The target is a DUF3368 domain-containing protein from Methanomicrobiales: MQIVDLEPGQVSEIYKLHREHRGLSYRDLSAFVLARDTQAVLVTGDGHLRMMAGKNGVTCHGTLWVLDALVDAGILTGPHAADALRTMQANNRWLPKTECEARIRTWKP

The starting binder is a nanobody, numbered sequentially along its chain: DVQLVESGGGLVQPGGSLRLSCAASESISEYFVMAWYRQGPGEQRELVAVIMNDDTTFYADSVKGRFTISRDNAKNMVYLLMSNLRPEDTAVYYCNRLKGEPWGQGTQVTVSS

Modelled complex:
């Protein structure tokens, strides 16, 4: 995703969004507003941002997409990807539980 | 489009070290995953190392323990520190987002046999 100068209306909106989404940084919200307004794909590991993007029709790839890509590229074996995902779950409450468990079953049957 | 300029390549003896740099034309702090790839003579471009925005890293088995990917968001830089280089590490090295386009010109690393 490319960084583009924000318009005054976008800056105002980010301010309002931050009041509603205190767990997301201004940087996160800027990425969201730009992706929405340019119809770009947002890639983030933040589950809160991913959920907000989904509710607003912004296509979003997260941690699972990254792990899928690493397994497909041969960087990780399935079992190693499952272990990495377990570690990430311990550190990130926003990871979707059902999807994570499905991946782990596939990678470490 | 993000423009990526790789540098730091060169000719090195086996066992030597190099640090590759990747300068981005735009802020990389919004890029969730940055990566280094390499392409050897007559080969397909392959993923070598990945760094996520929380600094989690992953490496291809062929370079694990020898290469270190890092980044400096304030400077819009991604680095690849290569140690204990081998002739099979000879390649053009590229940085990009994971599965990103377009590609820069890359930087040549040659490890003399």
């Amino acid at each position: 995703m490319q960084i583009v100068d924000l318009e005054p209306g976008q800056v105002s909106e980010i301010y309002k969004l931050h009041r509603e989404h205190r767990g997301l940084s201004y940087r996160d919200l800027s990425a969201f507003v730009l992706a929405r307004d340019t119809q770009a794909v947002l890639v983030t590991g933040d589950g809160h941002l991913r959920m907000m993007a989904g509710k607003n029709g912004v296509t979003c790839h997260g941690t699972l997409w990254v792990l899928d890509a690493l397994v497909d590229a041969g960087i990780l074996t399935g079992p190693h990807a499952a272990d990495a995902l377990r570690t990430m779950q311990a550190n990130n409450r926003w990871l979707p539980k059902t999807e994570c468990e499905a991946r782990i079953r596939t990678w470490k049957p | 489009d993000v423009q990526l300029v790789e540098s730091g390549g060169g000719l090195v003896q086996p066992g030597g070290s190099l640090r590759l740099s990747c300068a981005a034309s735009e802020s990389i702090s919004e890029y969730f995953v940055m990566a280094w790839y390499r392409q050897g003579p007559g080969e397909q471009r392959e993923l070598v190392a990945v760094i996520m925005n929380d600094d989690t890293t992953f490496y291809a088995d062929s370079v694990k323990g020898r290469f270190t990917i890092s980044r400096d968001n304030a400077k819009n830089m991604v680095y690849l520190l290569m140690s204990n280089l081998r002739p099979e590490d000879t390649a053009v090295y590229y940085c990009n987002r994971l599965k990103g386009e377009p590609w820069g010109q890359g930087t040549q690393v040659t490890v003399s046999s």

The site combines helices and loops. Initially, the binder's CDR1 lies against target residues including Arg27 and the loop at Val43 and Thr44. CDR2 covers a hydrophobic patch of target Leu70, Leu76, Ala84 and Met88, while CDR3 meets target Trp65, Val66 and Ala69.

Binding has not been measured; all structures and outcomes here are computed predictions. Each mutant is made from, and compared with, the best design so far, called the parent.

## Mutant 1

Q: Binder Ser27 has no steady target contact, while Phe32 rests against target Val43, Thr44, Gly45, Gly62, Thr63 and Val66. Does Ser27Val + Phe32Tyr reduce the binder's affinity?

A: No, it raises predicted affinity, and this mutant becomes the parent. The binder shifts: Val27 reaches target Leu34, Tyr32 moves onto target Ala40, Val41 and Leu42, and Tyr31 gains hydrogen bonds to target Asp28. Reseating CDR1 may explain the gain, though neither mutation can be credited alone.

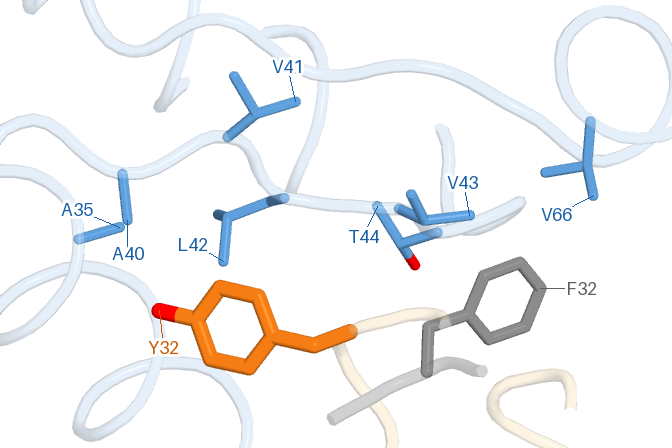
Phe32Tyr is shown with the old side chain gray, the new one orange, and target residues, including Ala40, Leu42 and Val43, blue. Throughout, dashed lines are the polar contacts of just the one model drawn; only those that persist from model to model count as bonds in the text.

## Mutant 2

Q: Binder Tyr31 hydrogen-bonds to target Asp28 and pairs backbones with target Val43. Tyr32 covers target Ala40 through Leu42, and Leu98 touches target Val66. Would Tyr31Lys + Tyr32Phe + Leu98Val be considered affinity-maturing?

A: No, it erodes predicted affinity, and the parent stays. The mutant cannot be placed reliably, so its contacts are unknown. Lysine may suit the partly hydrophobic surroundings of position 31 poorly, despite the nearby acid.

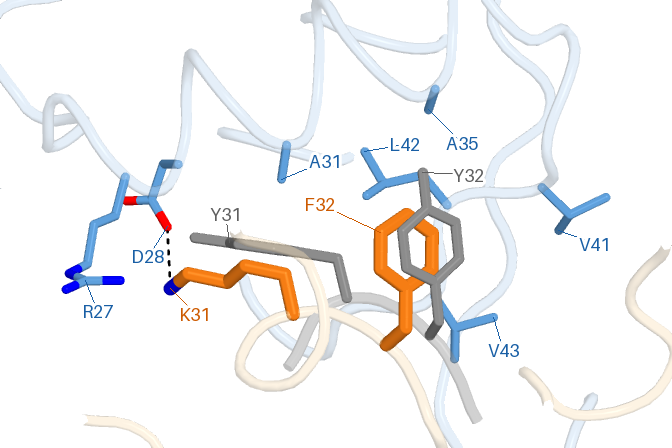
Tyr31Lys + Tyr32Phe appears beside target Asp28, Ala31, Leu42 and Val43.

## Mutant 3

Q: Binder Glu26 makes no consistent contact, whereas Phe58 sits against target Leu70, Leu76, Ala84 and Met88. Should I expect Glu26Asp + Phe58Glu to leave binding intact, or change it?

A: Expect a change for the worse, so the parent is kept. Asp26 forms a salt bridge with target Arg27, but Glu58 retains only target Leu70 and Leu76. Putting a charge on this hydrophobic patch probably costs more than the bridge returns.

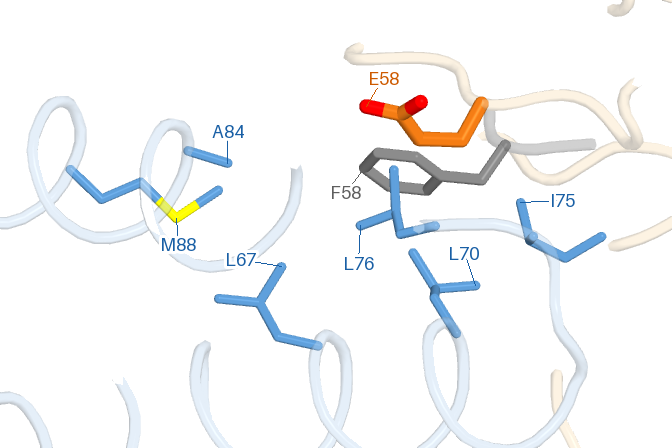
Phe58Glu is drawn with target Leu70, Leu76, Ala84 and Met88.

## Mutant 4

Q: Binder Val27 touches target Leu34, Glu30 forms a salt bridge with target Arg27, and Tyr32 lies along target Ala40 through Leu42. If Val27Gly + Glu30Gly + Tyr32Arg were the only difference from the parent, would binding remain the same?

A: No, it is predicted to decrease sharply, and the mutant is dropped. No dependable complex emerges. The glycines may loosen CDR1 just as it loses an aromatic anchor.

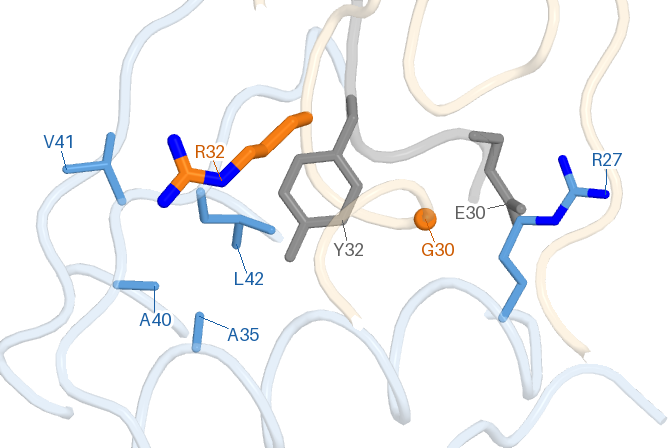
Glu30Gly + Tyr32Arg is shown near target Arg27, Ala40 and Leu42.

## Mutant 5

Q: Binder Tyr31 hydrogen-bonds to target Asp28, and Val33 nestles against target Val43 and Val66. Assuming Tyr31Phe + Val33Arg were built, would it beat the parent at binding?

A: Probably not; it is predicted to fall far short, and the parent stands. Its position on the target is unresolved. Phenylalanine lacks tyrosine's hydrogen-bonding hydroxyl, and arginine brings bulk and charge to a nonpolar spot; either could be responsible.

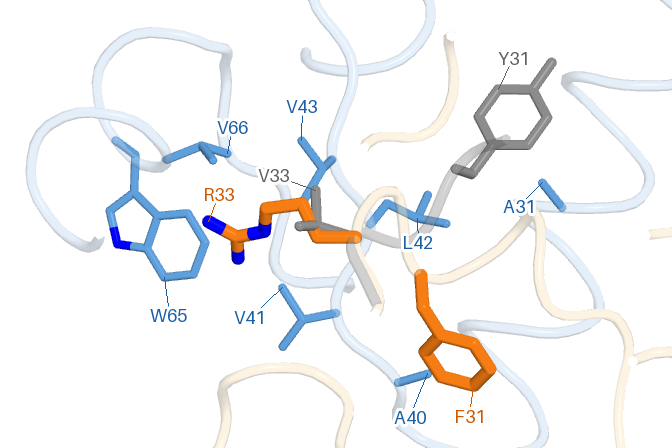
Tyr31Phe + Val33Arg is overlaid on the parent's pose, beside target Ala31, Val43 and Val66.

## Mutant 6

Q: Binder Glu26 has no regular partner, and Val33 contacts target Val43 and Val66. Does Glu26Asp + Val33Leu reduce affinity?

A: Yes, it reduces predicted affinity, so neither mutation is kept. Asp26 grazes target Ile3 and Val4, and Leu33 keeps valine's partners. Although Tyr32 gains hydrogen bonds to the target backbone, binder Met52 and Leu98 both lose target Val66. The longer leucine may be holding its neighbours off that helix.

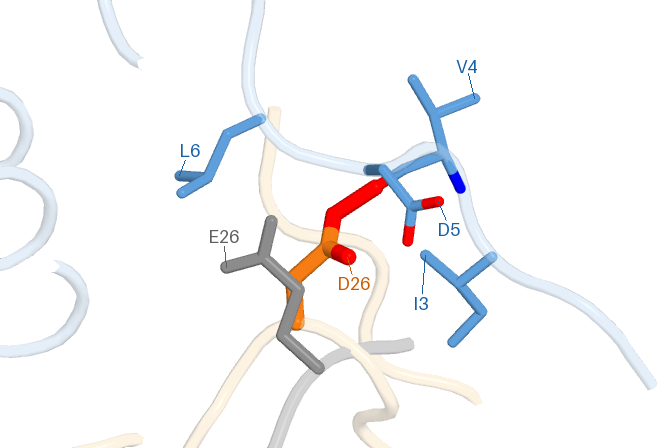
Glu26Asp appears near target Ile3, Val4 and Asp5, with the parent overlaid on the mutant's pose.

## Mutant 7

Q: Binder Tyr31 sits among target Arg27, Asp28, Ala31 and Leu49, while Leu98 reaches only target Val66. Would Tyr31His + Leu98Phe count as affinity-maturing?

A: Yes, it matures predicted affinity and becomes the parent. His31 hydrogen-bonds to target Thr44 as well as Asp28, preserving the backbone pairing with target Val43. Phe98 spreads across target Trp65, Val66, Ala69 and Leu70. A better polar fit and broader hydrophobic coverage could each help, apparently outweighing the loss of binder Glu30's salt bridge.

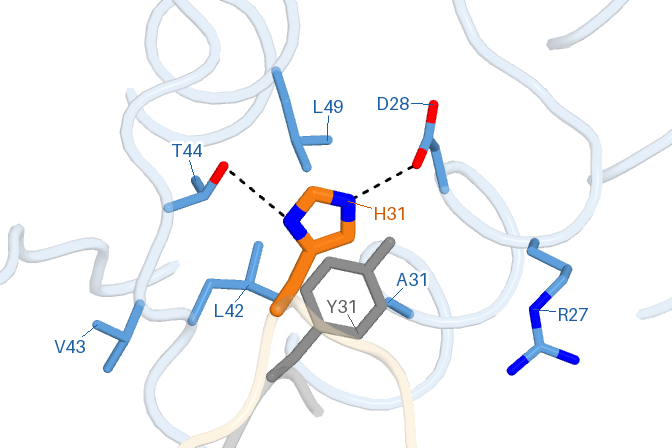
Tyr31His is drawn among target Asp28, Ala31, Val43, Thr44 and Leu49.

## Mutant 8

Q: Binder Glu26 now leans on target Leu34, and Thr56 on target Met88. Should I expect Glu26Ile + Thr56Asn to leave binding intact, or change it?

A: Expect it to stay about intact; the parent is retained. Ile26 and Asn56 keep the same partners, suggesting that these contacts tolerate some variety in side chain.

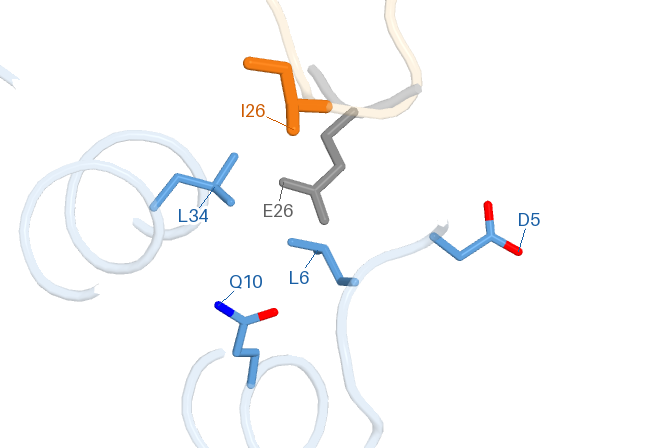
Glu26Ile is shown with target Asp5, Leu6, Gln10 and Leu34.

## Mutant 9

Q: Binder Ser29 brushes target Arg27 and Ala31. Phe58 covers target Leu67, Leu70, Leu76, Ala84 and Met88, and Phe98 lies on the target's Trp65 helix. With Ser29Thr + Phe58Leu + Phe98Trp as the only difference, would binding remain the same?

A: No, predicted binding falls steeply, and the parent stays. Trp98 keeps phenylalanine's partners, but Thr29 has no lasting contact and Leu58 holds only target Leu76. Binder His31 also loses its hydrogen bonds to target Val43 and Thr44. An uncovered patch and a disturbed CDR1 are plausible causes.

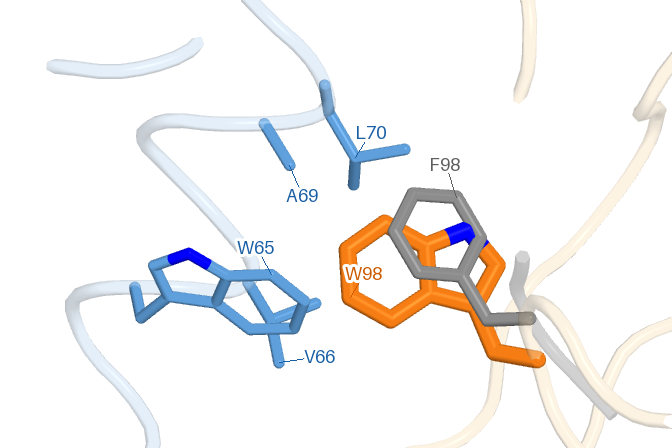
Phe98Trp appears against target Trp65, Val66, Ala69 and Leu70.

## Mutant 10

Q: Binder Val27 lightly contacts target Arg27 and Leu34, and Thr56 meets target Met88. If Val27Asp + Thr56Val were built, would it beat the parent?

A: Probably not; it is predicted to fall short and is set aside. Asp27 gains a salt bridge to target Arg27, and Val56 still meets target Met88. These contacts do not explain the decline.

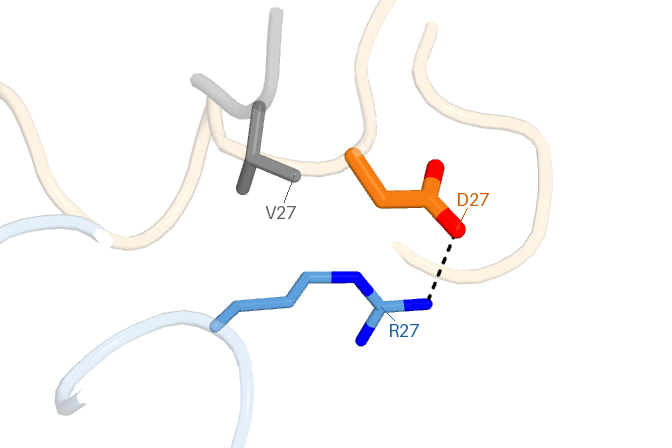
Binder mutation Val27Asp is drawn beside target Arg27.

## Mutant 11

Q: Binder Val33 touches target Val43 and Val66, while Arg97 hydrogen-bonds to target Thr38 and rests on target Ala40. Does Val33Leu + Arg97Gln reduce affinity?

A: Yes, modelled affinity drops, and the parent remains. Leu33 keeps the same partners, but Gln97 merely skims target Ala40, and binder His31 loses target Thr44. The missing hydrogen bonds may matter, though leucine's bulk, shared with mutant 6, is also suspect.

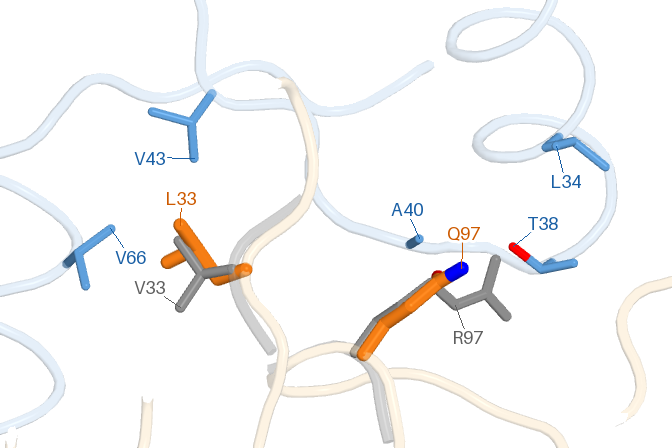
Val33Leu + Arg97Gln is shown with target Thr38, Ala40, Val43 and Val66.

## Mutant 12

Q: Binder His31 hydrogen-bonds to target Asp28, Val43 and Thr44, and Tyr32 to the backbone of target Ala31 and Ala35. Would His31Pro + Tyr32Asn be considered affinity-maturing?

A: No, it severely erodes predicted affinity and is discarded. The binder shifts, with Pro31 occupying histidine's pocket without its hydrogen bonds and Asn32 only grazing target Val43 and Thr44. Proline cannot donate a hydrogen bond and asparagine lacks a ring, so together they probably unseat CDR1.

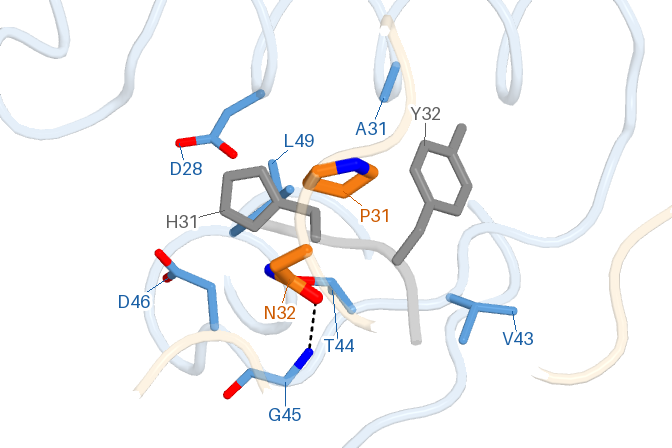
His31Pro + Tyr32Asn appears among target Asp28, Ala31, Val43 and Thr44.

## Mutant 13

Q: Binder His31 links target Asp28 and Thr44, Met52 touches target Thr63, Val66 and Met88, and Phe98 covers the target's Trp65 helix. Should I expect His31Gln + Met52Ser + Phe98Val to leave binding intact, or change it?

A: Expect a large change for the worse; the parent is kept. No trustworthy binding arrangement is found. Shrinking two hydrophobic side chains while replacing histidine plausibly weakens all three loops' hold at once.

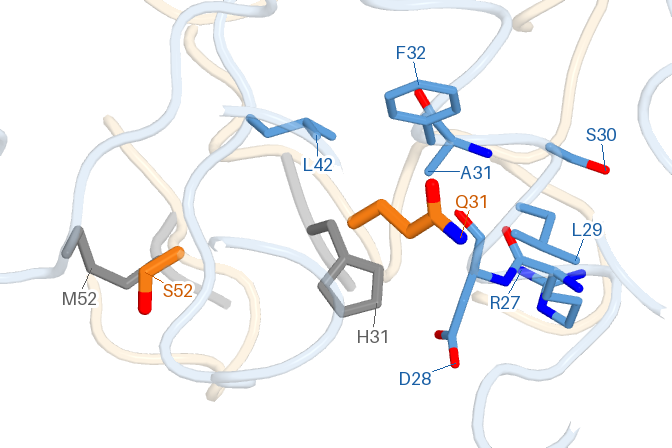
His31Gln + Met52Ser is overlaid on the parent's pose, with target Arg27, Asp28, Ala31 and Leu42.

## Mutant 14

Q: Binder Ser29 skims target Arg27 and Ala31, Tyr32 fits against target Ala31, Ala35 and Leu42, and Phe58 fills the patch around target Leu76. If Ser29Ala + Tyr32Lys + Phe58Ser were the only difference, would binding remain the same?

A: No, computed binding decreases greatly, leaving the parent in place. The complex is too uncertain to assign contacts. Removing aromatic rings from separate parts of the interface is the likely cause.

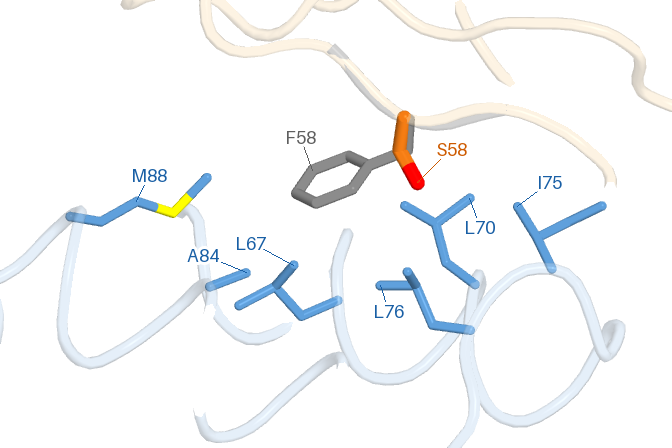
Phe58Ser is overlaid on the parent's pose, near target Leu70, Leu76 and Met88.

## Mutant 15

Q: Binder Asn53 hydrogen-bonds to the backbone of target Val43, Asp55 has no stable contact, and Thr56 touches target Met88. Assuming Asn53Gly + Asp55Gly + Thr56Asn were built, would it beat the parent?

A: Most likely, yes; predicted binding improves, and it becomes the parent. Neither glycine steadily engages the target, Asn56 keeps target Met88, and binder Ile28's backbone gains a hydrogen bond to target Arg27. The contacts offer little explanation, but glycine may ease the CDR2 turn.

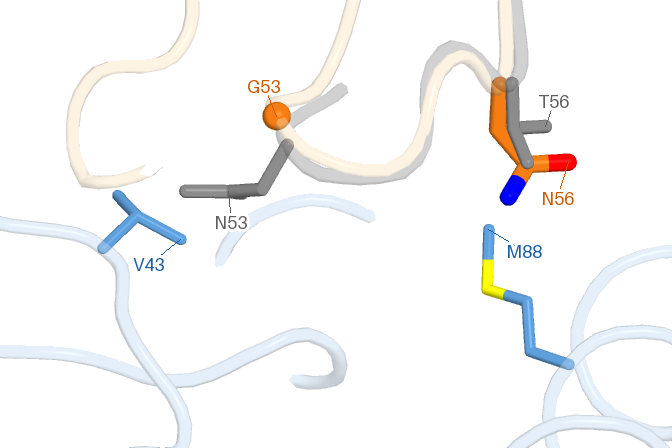
Asn53Gly + Thr56Asn is drawn with target Val43 and Met88.

## Mutant 16

Q: Binder Val27 now contacts target Leu6, Ser30 and Leu34, Thr57 has no regular partner, and Tyr59 brushes target Ile75. Does Val27Ser + Thr57Ala + Tyr59Arg reduce affinity?

A: No, it raises predicted affinity, and all three mutations carry forward. The restored Ser27 keeps valine's partners and hydrogen-bonds to target Asp5, while Ala57 and Arg59 add no contacts. Binder Val2 pairs backbones with target Val4, and Glu30 regains its salt bridge to target Arg27. These polar links may underlie the gain.

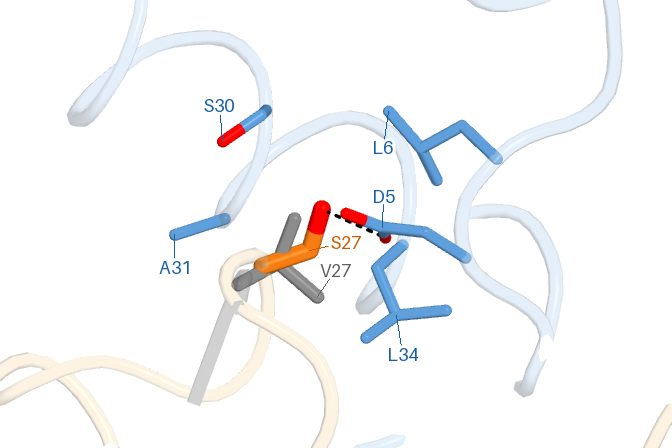
Val27Ser is shown beside target Asp5, Leu6, Ser30 and Leu34.

## Mutant 17

Q: Binder Asn56 touches target Met88, and Arg97 engages target Thr38 and Ala40. Would Asn56Arg + Arg97Asp count as affinity-maturing?

A: No, it erodes predicted affinity drastically, and the parent stays. The binder finds no reliable placement. Aspartate probably cannot reproduce arginine's reach to target Thr38, as glutamine does not in mutant 11, although bulky Arg56 may contribute.

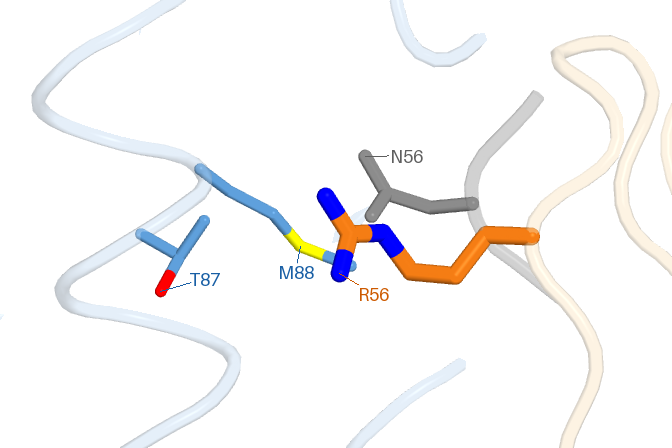
Asn56Arg appears next to target Thr87 and Met88.

## Mutant 18

Q: Binder Ser27 hydrogen-bonds to target Asp5, and Met52 rests on target Thr63 and Val66. Should I expect Ser27Ile + Met52Ile to leave binding intact, or change it?

A: Expect a change for the worse, so the parent is retained. Ile27 touches target Asp5 and Leu6 without the hydrogen bond, Ile52 keeps only target Val66, and binder Val2 loses its pairing with target Val4. Losing serine's hydroxyl or methionine's reach could account for this.

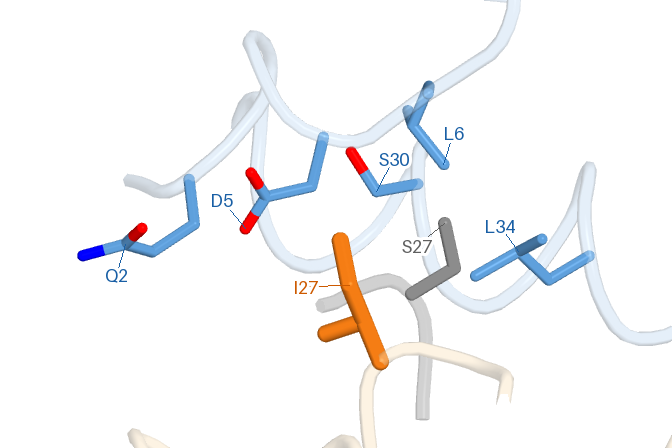
Ser27Ile is drawn with target Asp5, Leu6, Ser30 and Leu34.

## The best design and what the target wants

Mutant 16 is the best overall, with far better predicted binding than the start: DVQLVESGGGLVQPGGSLRLSCAASESISEHYVMAWYRQGPGEQRELVAVIMGDGNAFRADSVKGRFTISRDNAKNMVYLLMSNLRPEDTAVYYCNRFKGEPWGQGTQVTVSS

It carries Tyr31His + Phe32Tyr + Asn53Gly + Asp55Gly + Thr56Asn + Thr57Ala + Tyr59Arg + Leu98Phe, and its interface is modelled with confidence.

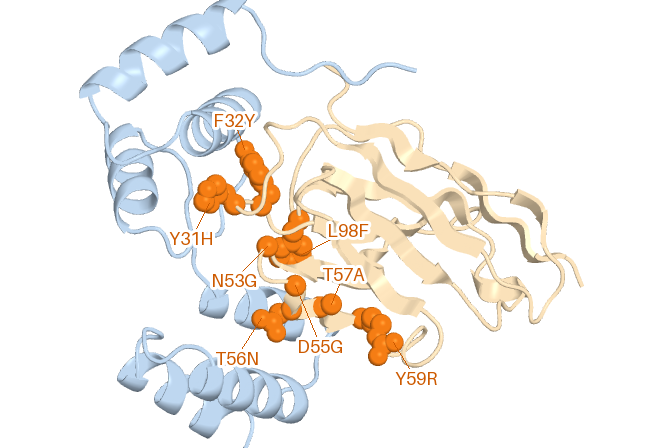
The final complex shows the target in pale blue and the binder in pale orange, with side chains that differ from the start as orange spheres.

Because the mutations come in groups, preferences at single positions are inferences. In CDR1, the predictions favor side chains that both pack and hydrogen-bond: His31 between target Asp28 and Thr44, and Tyr32 against target Ala31, Ala35 and Leu42. They also favor compact Val33 beside target Val43 and, in the final setting, Ser27 beside target Asp5.

On the hydrophobic surface, they favor Phe58 over the patch around target Leu76, Phe98 along the target's Trp65 helix, and flexible Met52 at target Thr63 and Val66. Long Arg97 supplies a hydrogen bond to target Thr38, while glycines appear welcome at binder positions 53 and 55.

The predictions disfavor designs with charged replacements at binder positions 31, 32, 33 or 58, extra bulk at 33, nonaromatic residues at 32 or 58, or shorter side chains at 97. A new salt bridge to target Arg27 is not enough to ensure better predicted binding.